# Side-chain preferences of a minibinder against an ABM domain-containing protein

Target, an ABM domain-containing protein from Bacteroidota: MITIVAKFIVHKGQESAFLKLIEELGEASRAEDGNIEYVLHKKVDDPSTYCLIEKWKDQAAIDFHNNTPHFTGTVPKIVELAEVSIDLYEPV

Starting binder, a 79-residue minibinder: MTLEEARAELRERVRTVQNAPPFLRLKLGRQIARFARRALAEGALSPRAERALRRFDPGDLEDEALFRRVSRELLEALQ

The two are predicted to dock like this:
Amino acid sequence: MITIVAKFIVHKGQESAFLKLIEELGEASRAEDGNIEYVLHKKVDDPSTYCLIEKWKDQAAIDFHNNTPHFTGTVPKIVELAEVSIDLYEPV
Amino acid sequence: MTLEEARAELRERVRTVQNAPPFLRLKLGRQIARFARRALAEGALSPRAERALRRFDPGDLEDEALFRRVSRELLEALQ
């Protein structure tokens, strides 16, 4: 299992567009066989900051996800709306 | 912004490029360059970081061999 923590600092005035794209991406991503978890979180005291917590079965599941039309068609648009940080984690 | 704030932010952005799918590297690299220009204008880069970031070309991230060297060298300059 691999956990991806993606943080988004959404550009001013872009929150509705960002949330729409993330919802569409999340719906399709949770339907993938290799997806274990895909949940967007809002930072408690900062309305522009979000954290997406993803859990995937293995690296092959992530590689498959990265090549899906819902990923390749949506993520470039998301990156235009937010500053993105990506960290990968494994179970201890 | 302060020297430490700029250093921490740039390191986070470089690591994000290292963790991202290859097709996003150019877009994320352009974000690095934009942030670096702001940090430079505010005097928030060490001399070593300034030299590395002035030479940084986001297009180099699209070549797999250059990507690995460039991203490592940026992190080293941002220690």

The site has a helical part, comprising target N66, F71, T72, V75, P76, V79 and E80, and a strand running from target A82 to L88. Binder helix 1 meets the strand through E12, R13, T16 and N19. Binder P21, in the following loop, lies against the helical part, as do F23, L24 and K27 of helix 2, while binder Q31 and R34 reach target E83.

All structures and outcomes here come from computed predictions of the interface, not from measurements. Each design is made from, and compared with, the best so far, called the incumbent.

## Helices 1 and 2 and the surfaces they face

If K to M at position 27 is applied to the binder, predicted binding goes up. On helix 2, K27 rests against target P76 and V79 and forms a salt bridge with target E80. Methionine gives up the bridge but keeps both nonpolar contacts, which suggests that this patch suits an uncharged, hydrophobic side chain. M27 is carried forward.

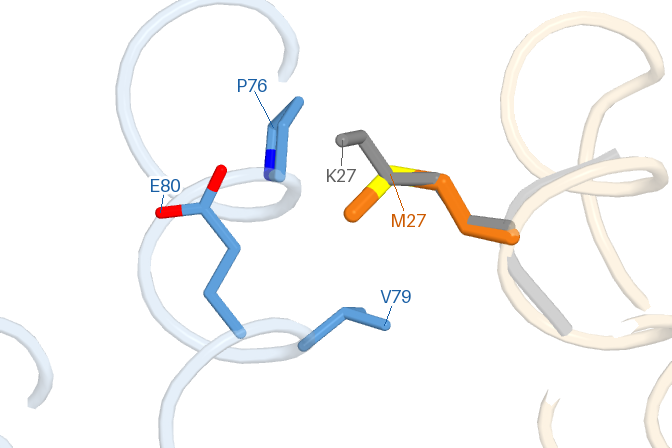
K to M at position 27 beside target P76, V79 and E80, with the old side chain gray, the new one orange and target residues blue. Here and below, any dashes link polar atoms that lie close in one sampled model; some don't hold up in repeat predictions, and the text doesn't count them.

Consider R to V at position 13. It greatly hurts predicted binding. R13, on helix 1, lies against target E83 and pairs with its charge, whereas the short, neutral valine makes no lasting contact. Binder F23 and L24 also lose target P76, and binder Q31 loses its hydrogen bond to the backbone of target V79, so the arginine may help seat the whole binder. R13 stays.

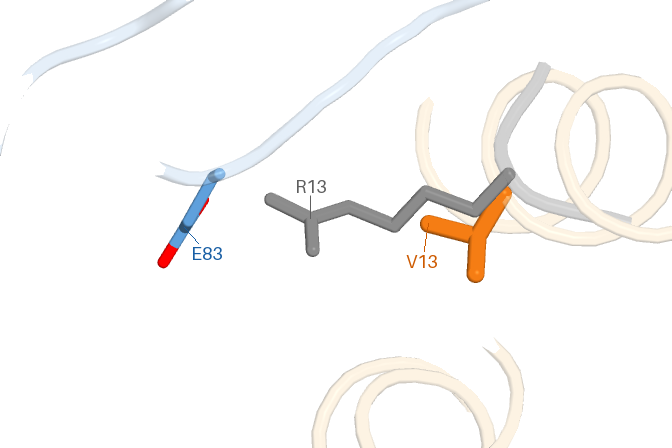
R to V at position 13, with target E83.

Carrying F to Y at position 23, the binder forms a predicted interaction weaker than the incumbent's. F23, on helix 2, touches target F71, T72 and P76. Tyrosine adds a hydrogen bond to the backbone of target N66 but loses P76. Accommodating the hydroxyl may draw the ring away from a more useful nonpolar contact, and the mutation is dropped.

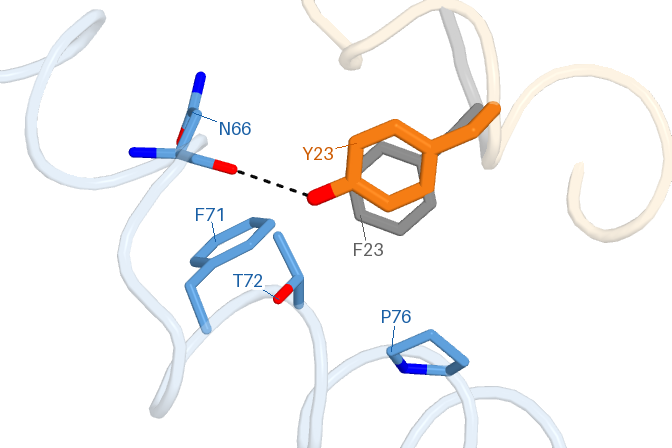
F to Y at position 23, with target N66, F71, T72 and P76.

## The helix 2 face and its surroundings

Following L to E at position 26, the modelled complex strengthens. Neither residue at this helix 2 position holds a contact with the target, so the contacts do not explain the gain. Glutamate might suit a helix rich in positive side chains, but that is conjecture. E26 joins M27 in the incumbent.

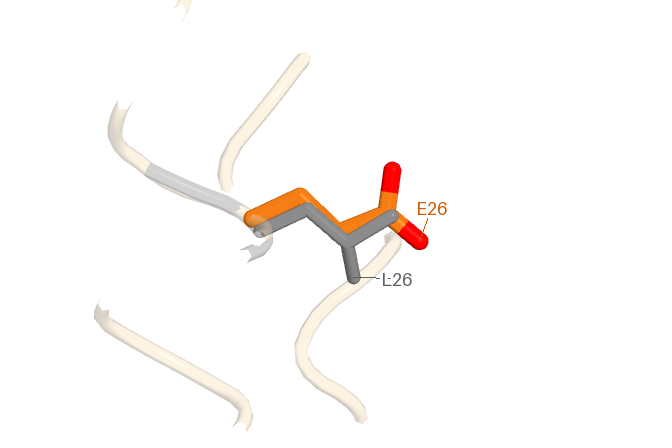
L to E at position 26, with no target residue close enough to draw.

If E to R at position 76 is applied to the binder, predicted binding stays about flat. This helix 5 position does not engage the target with either charge, and the incumbent is retained.

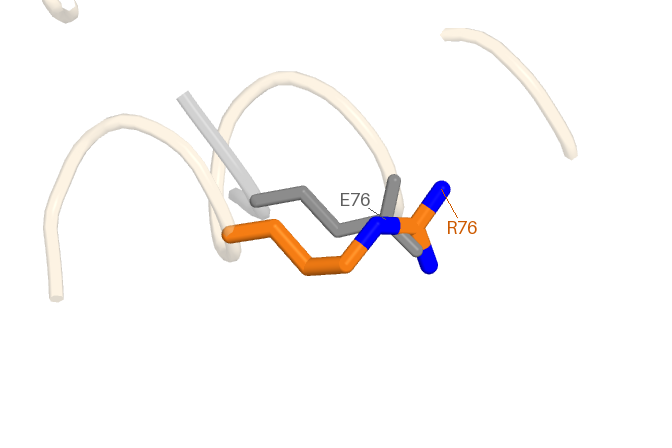
E to R at binder position 76, with no target residue nearby.

Consider L to H at position 28. It sharply reduces predicted binding. In the incumbent, L28 of helix 2 sits against target V79, and histidine touches both V79 and V84. The wider contact brings a polar ring against hydrophobic valines, which probably leaves its nitrogens poorly satisfied. L28 stays.

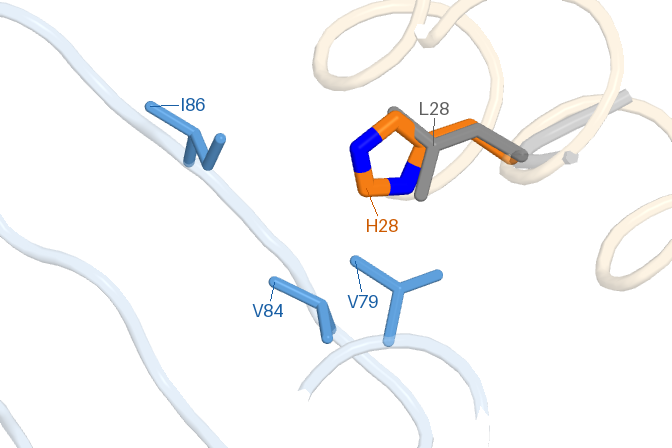
L to H at position 28, with target V79, V84 and I86.

Carrying P to T at position 21 and L to M at position 28, the binder forms a predicted interaction far weaker than the incumbent's. Beforehand, loop residue P21 rests on target N66 and F71, and binder L28 on target V79. The mutant cannot be placed reliably, so its contacts are unknown. Losing proline may loosen the loop, but the effects of the two mutations cannot be separated, and neither is kept.

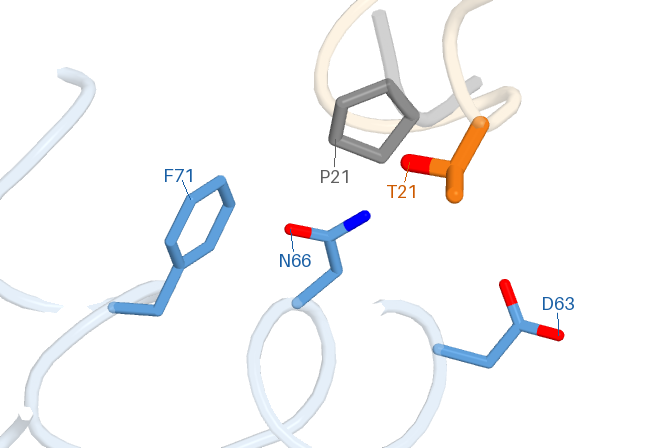
P to T at position 21, with target D63, N66 and F71.

## The target strand and the patch around target F71

Following E to Q at position 12 and F to M at position 23, the modelled complex strengthens. On helix 1, E12 forms a salt bridge with target K7 and a hydrogen bond with target S85, but sits near the like charge of target D87. Glutamine loses both bonds, still touches S85, and hydrogen-bonds to D87. Binder M23 keeps the phenylalanine's contacts with target F71, T72 and P76. Relief of charge repulsion, a more adaptable nonpolar side chain, or both could account for the gain. Both mutations enter the incumbent.

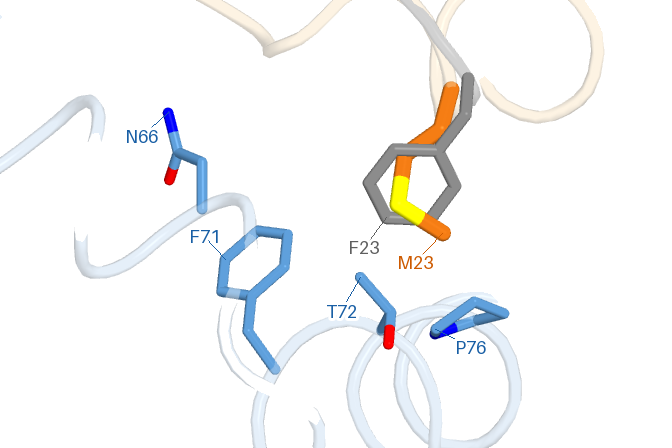
F to M at position 23, with target N66, F71, T72 and P76.

If M to L at position 23 is applied, predicted binding stays roughly level. Leucine covers the same target residues, F71, T72 and P76, and binder L24 gains a contact with target V79. The patch appears to accept either nonpolar side chain, and the incumbent keeps M23.

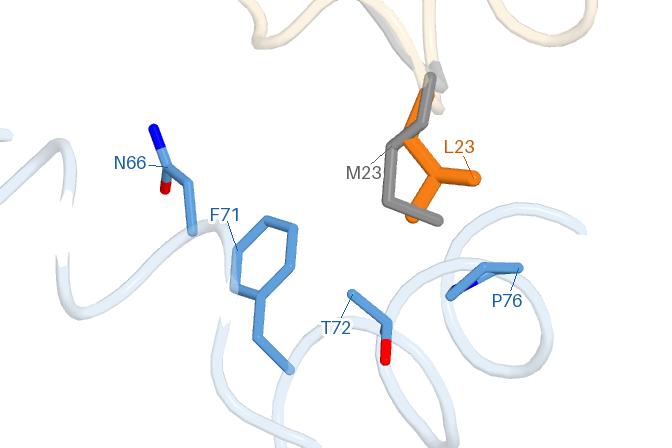
M to L at position 23, with target N66, F71, T72 and P76.

Consider T to S at position 16 together with L to K at position 28. The pair severely hurts predicted binding. Binder T16 lies against target S85 and I86 and hydrogen-bonds to the I86 backbone, while binder L28 now touches target V84. No dependable placement emerges for the mutant. Serine removes a methyl group and lysine brings charge to a nonpolar spot, so either could be responsible. Both are discarded.

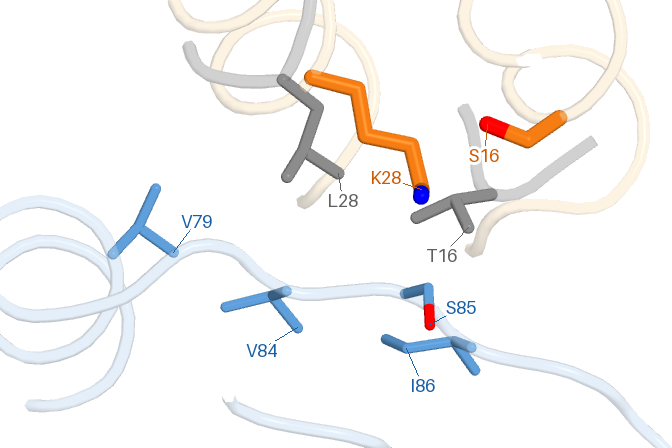
T to S at position 16 and L to K at position 28, with target V79, V84, S85 and I86.

Carrying M to Y at position 23, the binder is predicted to interact far more weakly than the incumbent. Tyrosine again bonds to the backbone of target N66 and keeps F71 and T72 while losing P76. Elsewhere, binder L28 gains target V79, and binder N19 no longer packs against target I86. The repeated pattern suggests that nonpolar coverage extending to P76 matters more than the added hydrogen bond. M23 stays.

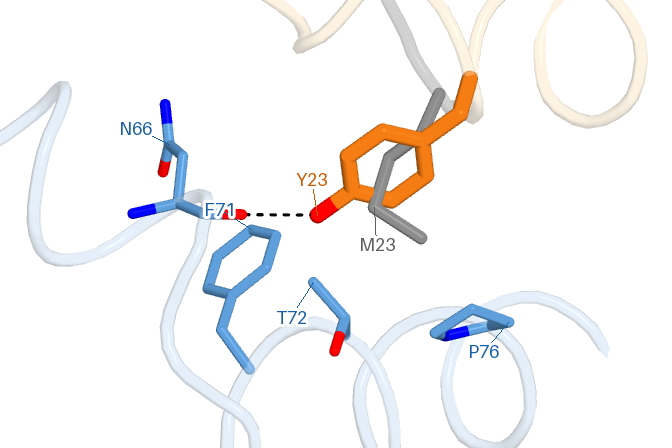
M to Y at position 23, with target N66, F71, T72 and P76.

## Helices 4 and 5 and the strand-facing side of helix 1

Following G to A at position 59, the modelled complex remains much as before. The added methyl group is on helix 4, where neither residue has a persistent target contact. The mutation is not adopted.

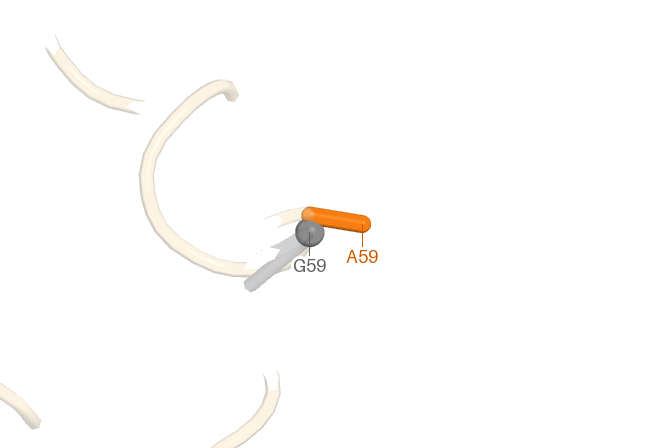
G to A at position 59, with no target residue in drawing range.

If F to M at position 67 is applied, expected binding holds about steady. Neither the aromatic ring nor the flexible methionine engages the target from this helix 5 position, and the incumbent stands.

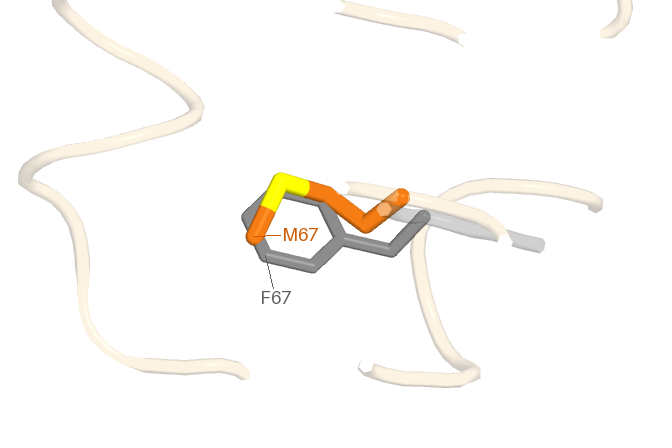
F to M at position 67, with no target residue nearby.

Consider T to K at position 16 with N to S at position 19. Together they greatly weaken predicted binding. Binder T16 and N19 both hydrogen-bond to the backbone of target I86, and between them they cover target S85, I86 and L88. The mutant's position on the target is uncertain. Lysine may be too long for this close approach and serine too short to replace asparagine, although neither is tested alone. T16 and N19 remain.

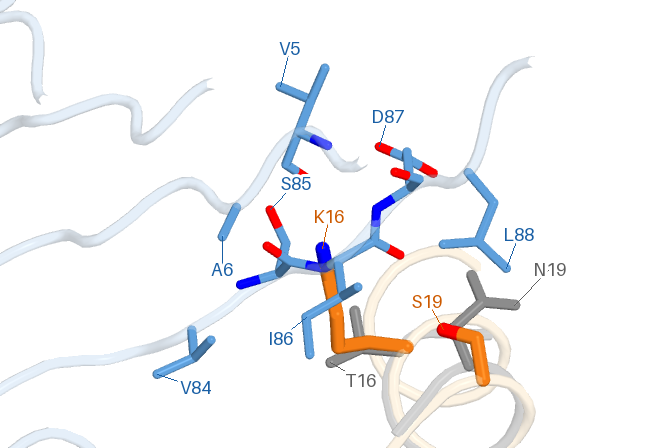
T to K at position 16 and N to S at position 19, laid onto the earlier design's pose, with target V5, A6 and V84 through L88.

Carrying E to P at position 62, the binder forms a predicted interaction that about matches the incumbent's. Proline can disturb a helix, but no cost is apparent at this helix 4 position, where neither residue keeps contact with the target. Binder E62 is retained.

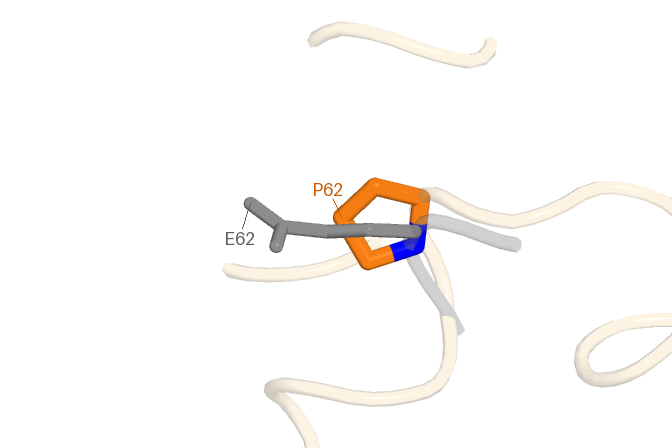
E to P at position 62, with no target residue close enough to show.

Following L to K at position 66, the modelled complex is essentially unchanged in strength. The mutation adds a charge to binder helix 5, with no stable target contact before or after, and is not carried forward.

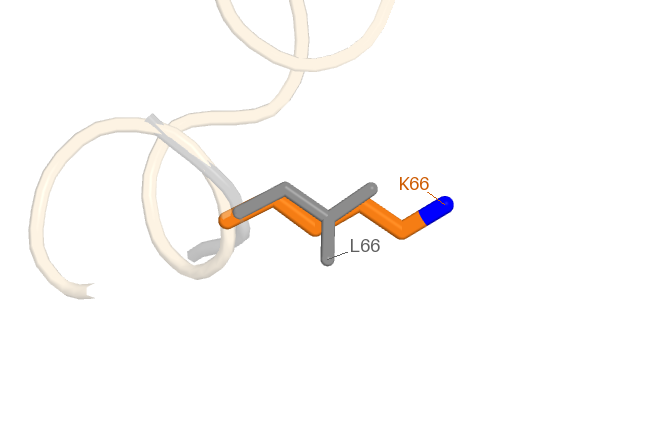
L to K at binder position 66, with no target residue nearby.

## The length of the helix 2 face, and helix 4

If L to F at position 28 and R to K at position 34 are applied, predicted binding goes down. Phenylalanine extends the leucine's contact with target V84 to V79 and I86, but lysine loses the arginine's salt bridge with target E83. Binder Q31 also loses its contact with E83 and the hydrogen bonds it makes in the incumbent to the backbone of target A82 and V84. The bulky ring may displace Q31, or the shorter lysine may release this end of helix 2. Neither mutation is kept.

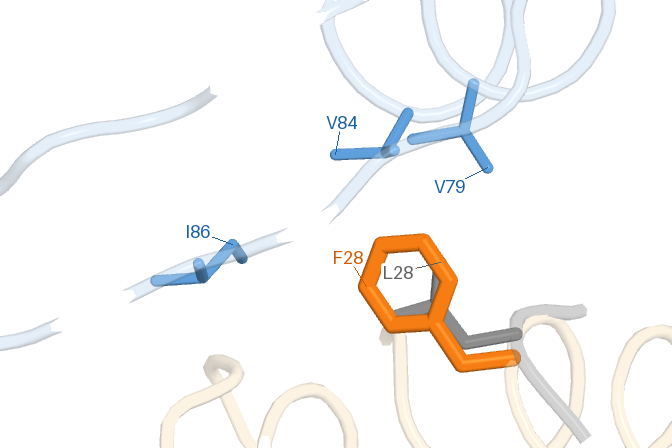
L to F at position 28, with target V79, V84 and I86.

Consider M to L at position 23 combined with G to A at position 59. The pair leaves predicted binding about the same, as each mutation does alone. Leucine preserves the contacts with target F71, T72 and P76, binder L24 again picks up target V79, and position 59 stays out of the interface. The incumbent is retained.

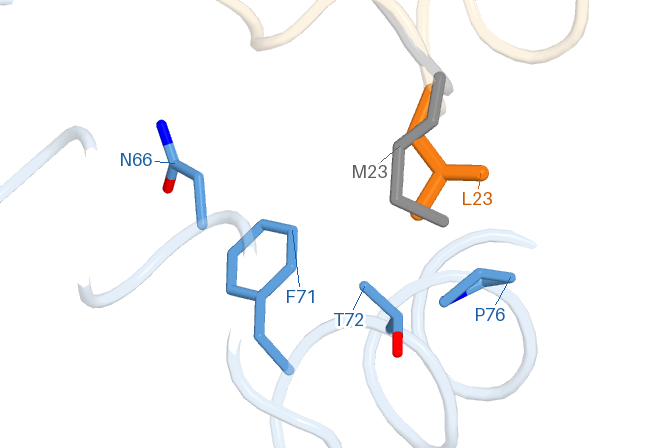
M to L at position 23, with target N66, F71, T72 and P76.

Carrying M to L at position 23 and E to P at position 62, the binder forms a predicted interaction comparable to the incumbent's. Binder L23 takes over the methionine's contacts, binder L24 gains target V79, and proline, like glutamate, finds no target partner. Combining these individually neutral mutations brings no evident benefit, so neither is adopted.

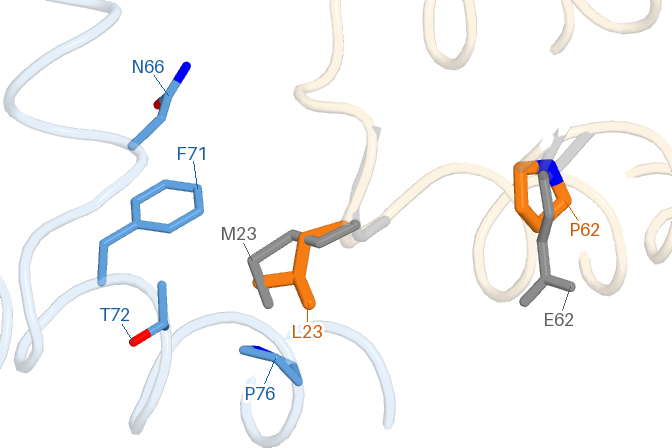
M to L at position 23 and E to P at position 62, with target N66, F71, T72 and P76.

## The whole interface

The best design overall: MTLEEARAELRQRVRTVQNAPPMLREMLGRQIARFARRALAEGALSPRAERALRRFDPGDLEDEALFRRVSRELLEALQ

It carries E to Q at position 12, F to M at position 23, L to E at position 26 and K to M at position 27. Its interface is modelled with confidence, and its predicted binding is far better than that of the starting design.

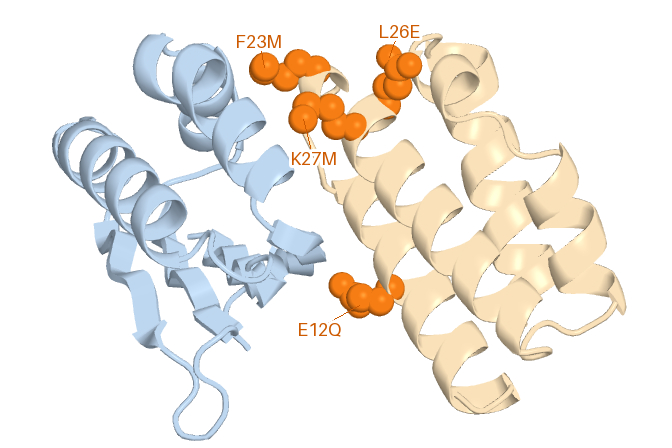
The final complex, with the target pale blue, the binder pale orange and side chains that differ from the start as orange spheres.

Along the target strand, the predictions favor neutral hydrogen-bonding side chains: binder T16 and N19 at the backbone of target I86, Q31 at the backbone of target V79, A82 and V84, and Q12 beside target D87. They also favor arginines at binder positions 13 and 34, facing target E83. Of these, only R13 is tested alone, and the rest are inferred from contacts or paired mutations.

Across the helical part and toward target V84, the predictions favor nonpolar binder residues: P21, methionine or leucine at 23, L24, M27 and L28. Glutamate at 26 helps without a direct contact, while the changes tried in helices 4 and 5 make little difference. The predictions disfavor valine at 13, tyrosine at 23 and histidine at 28, as well as the paired mutations that replace binder T16, N19, P21, L28 or R34.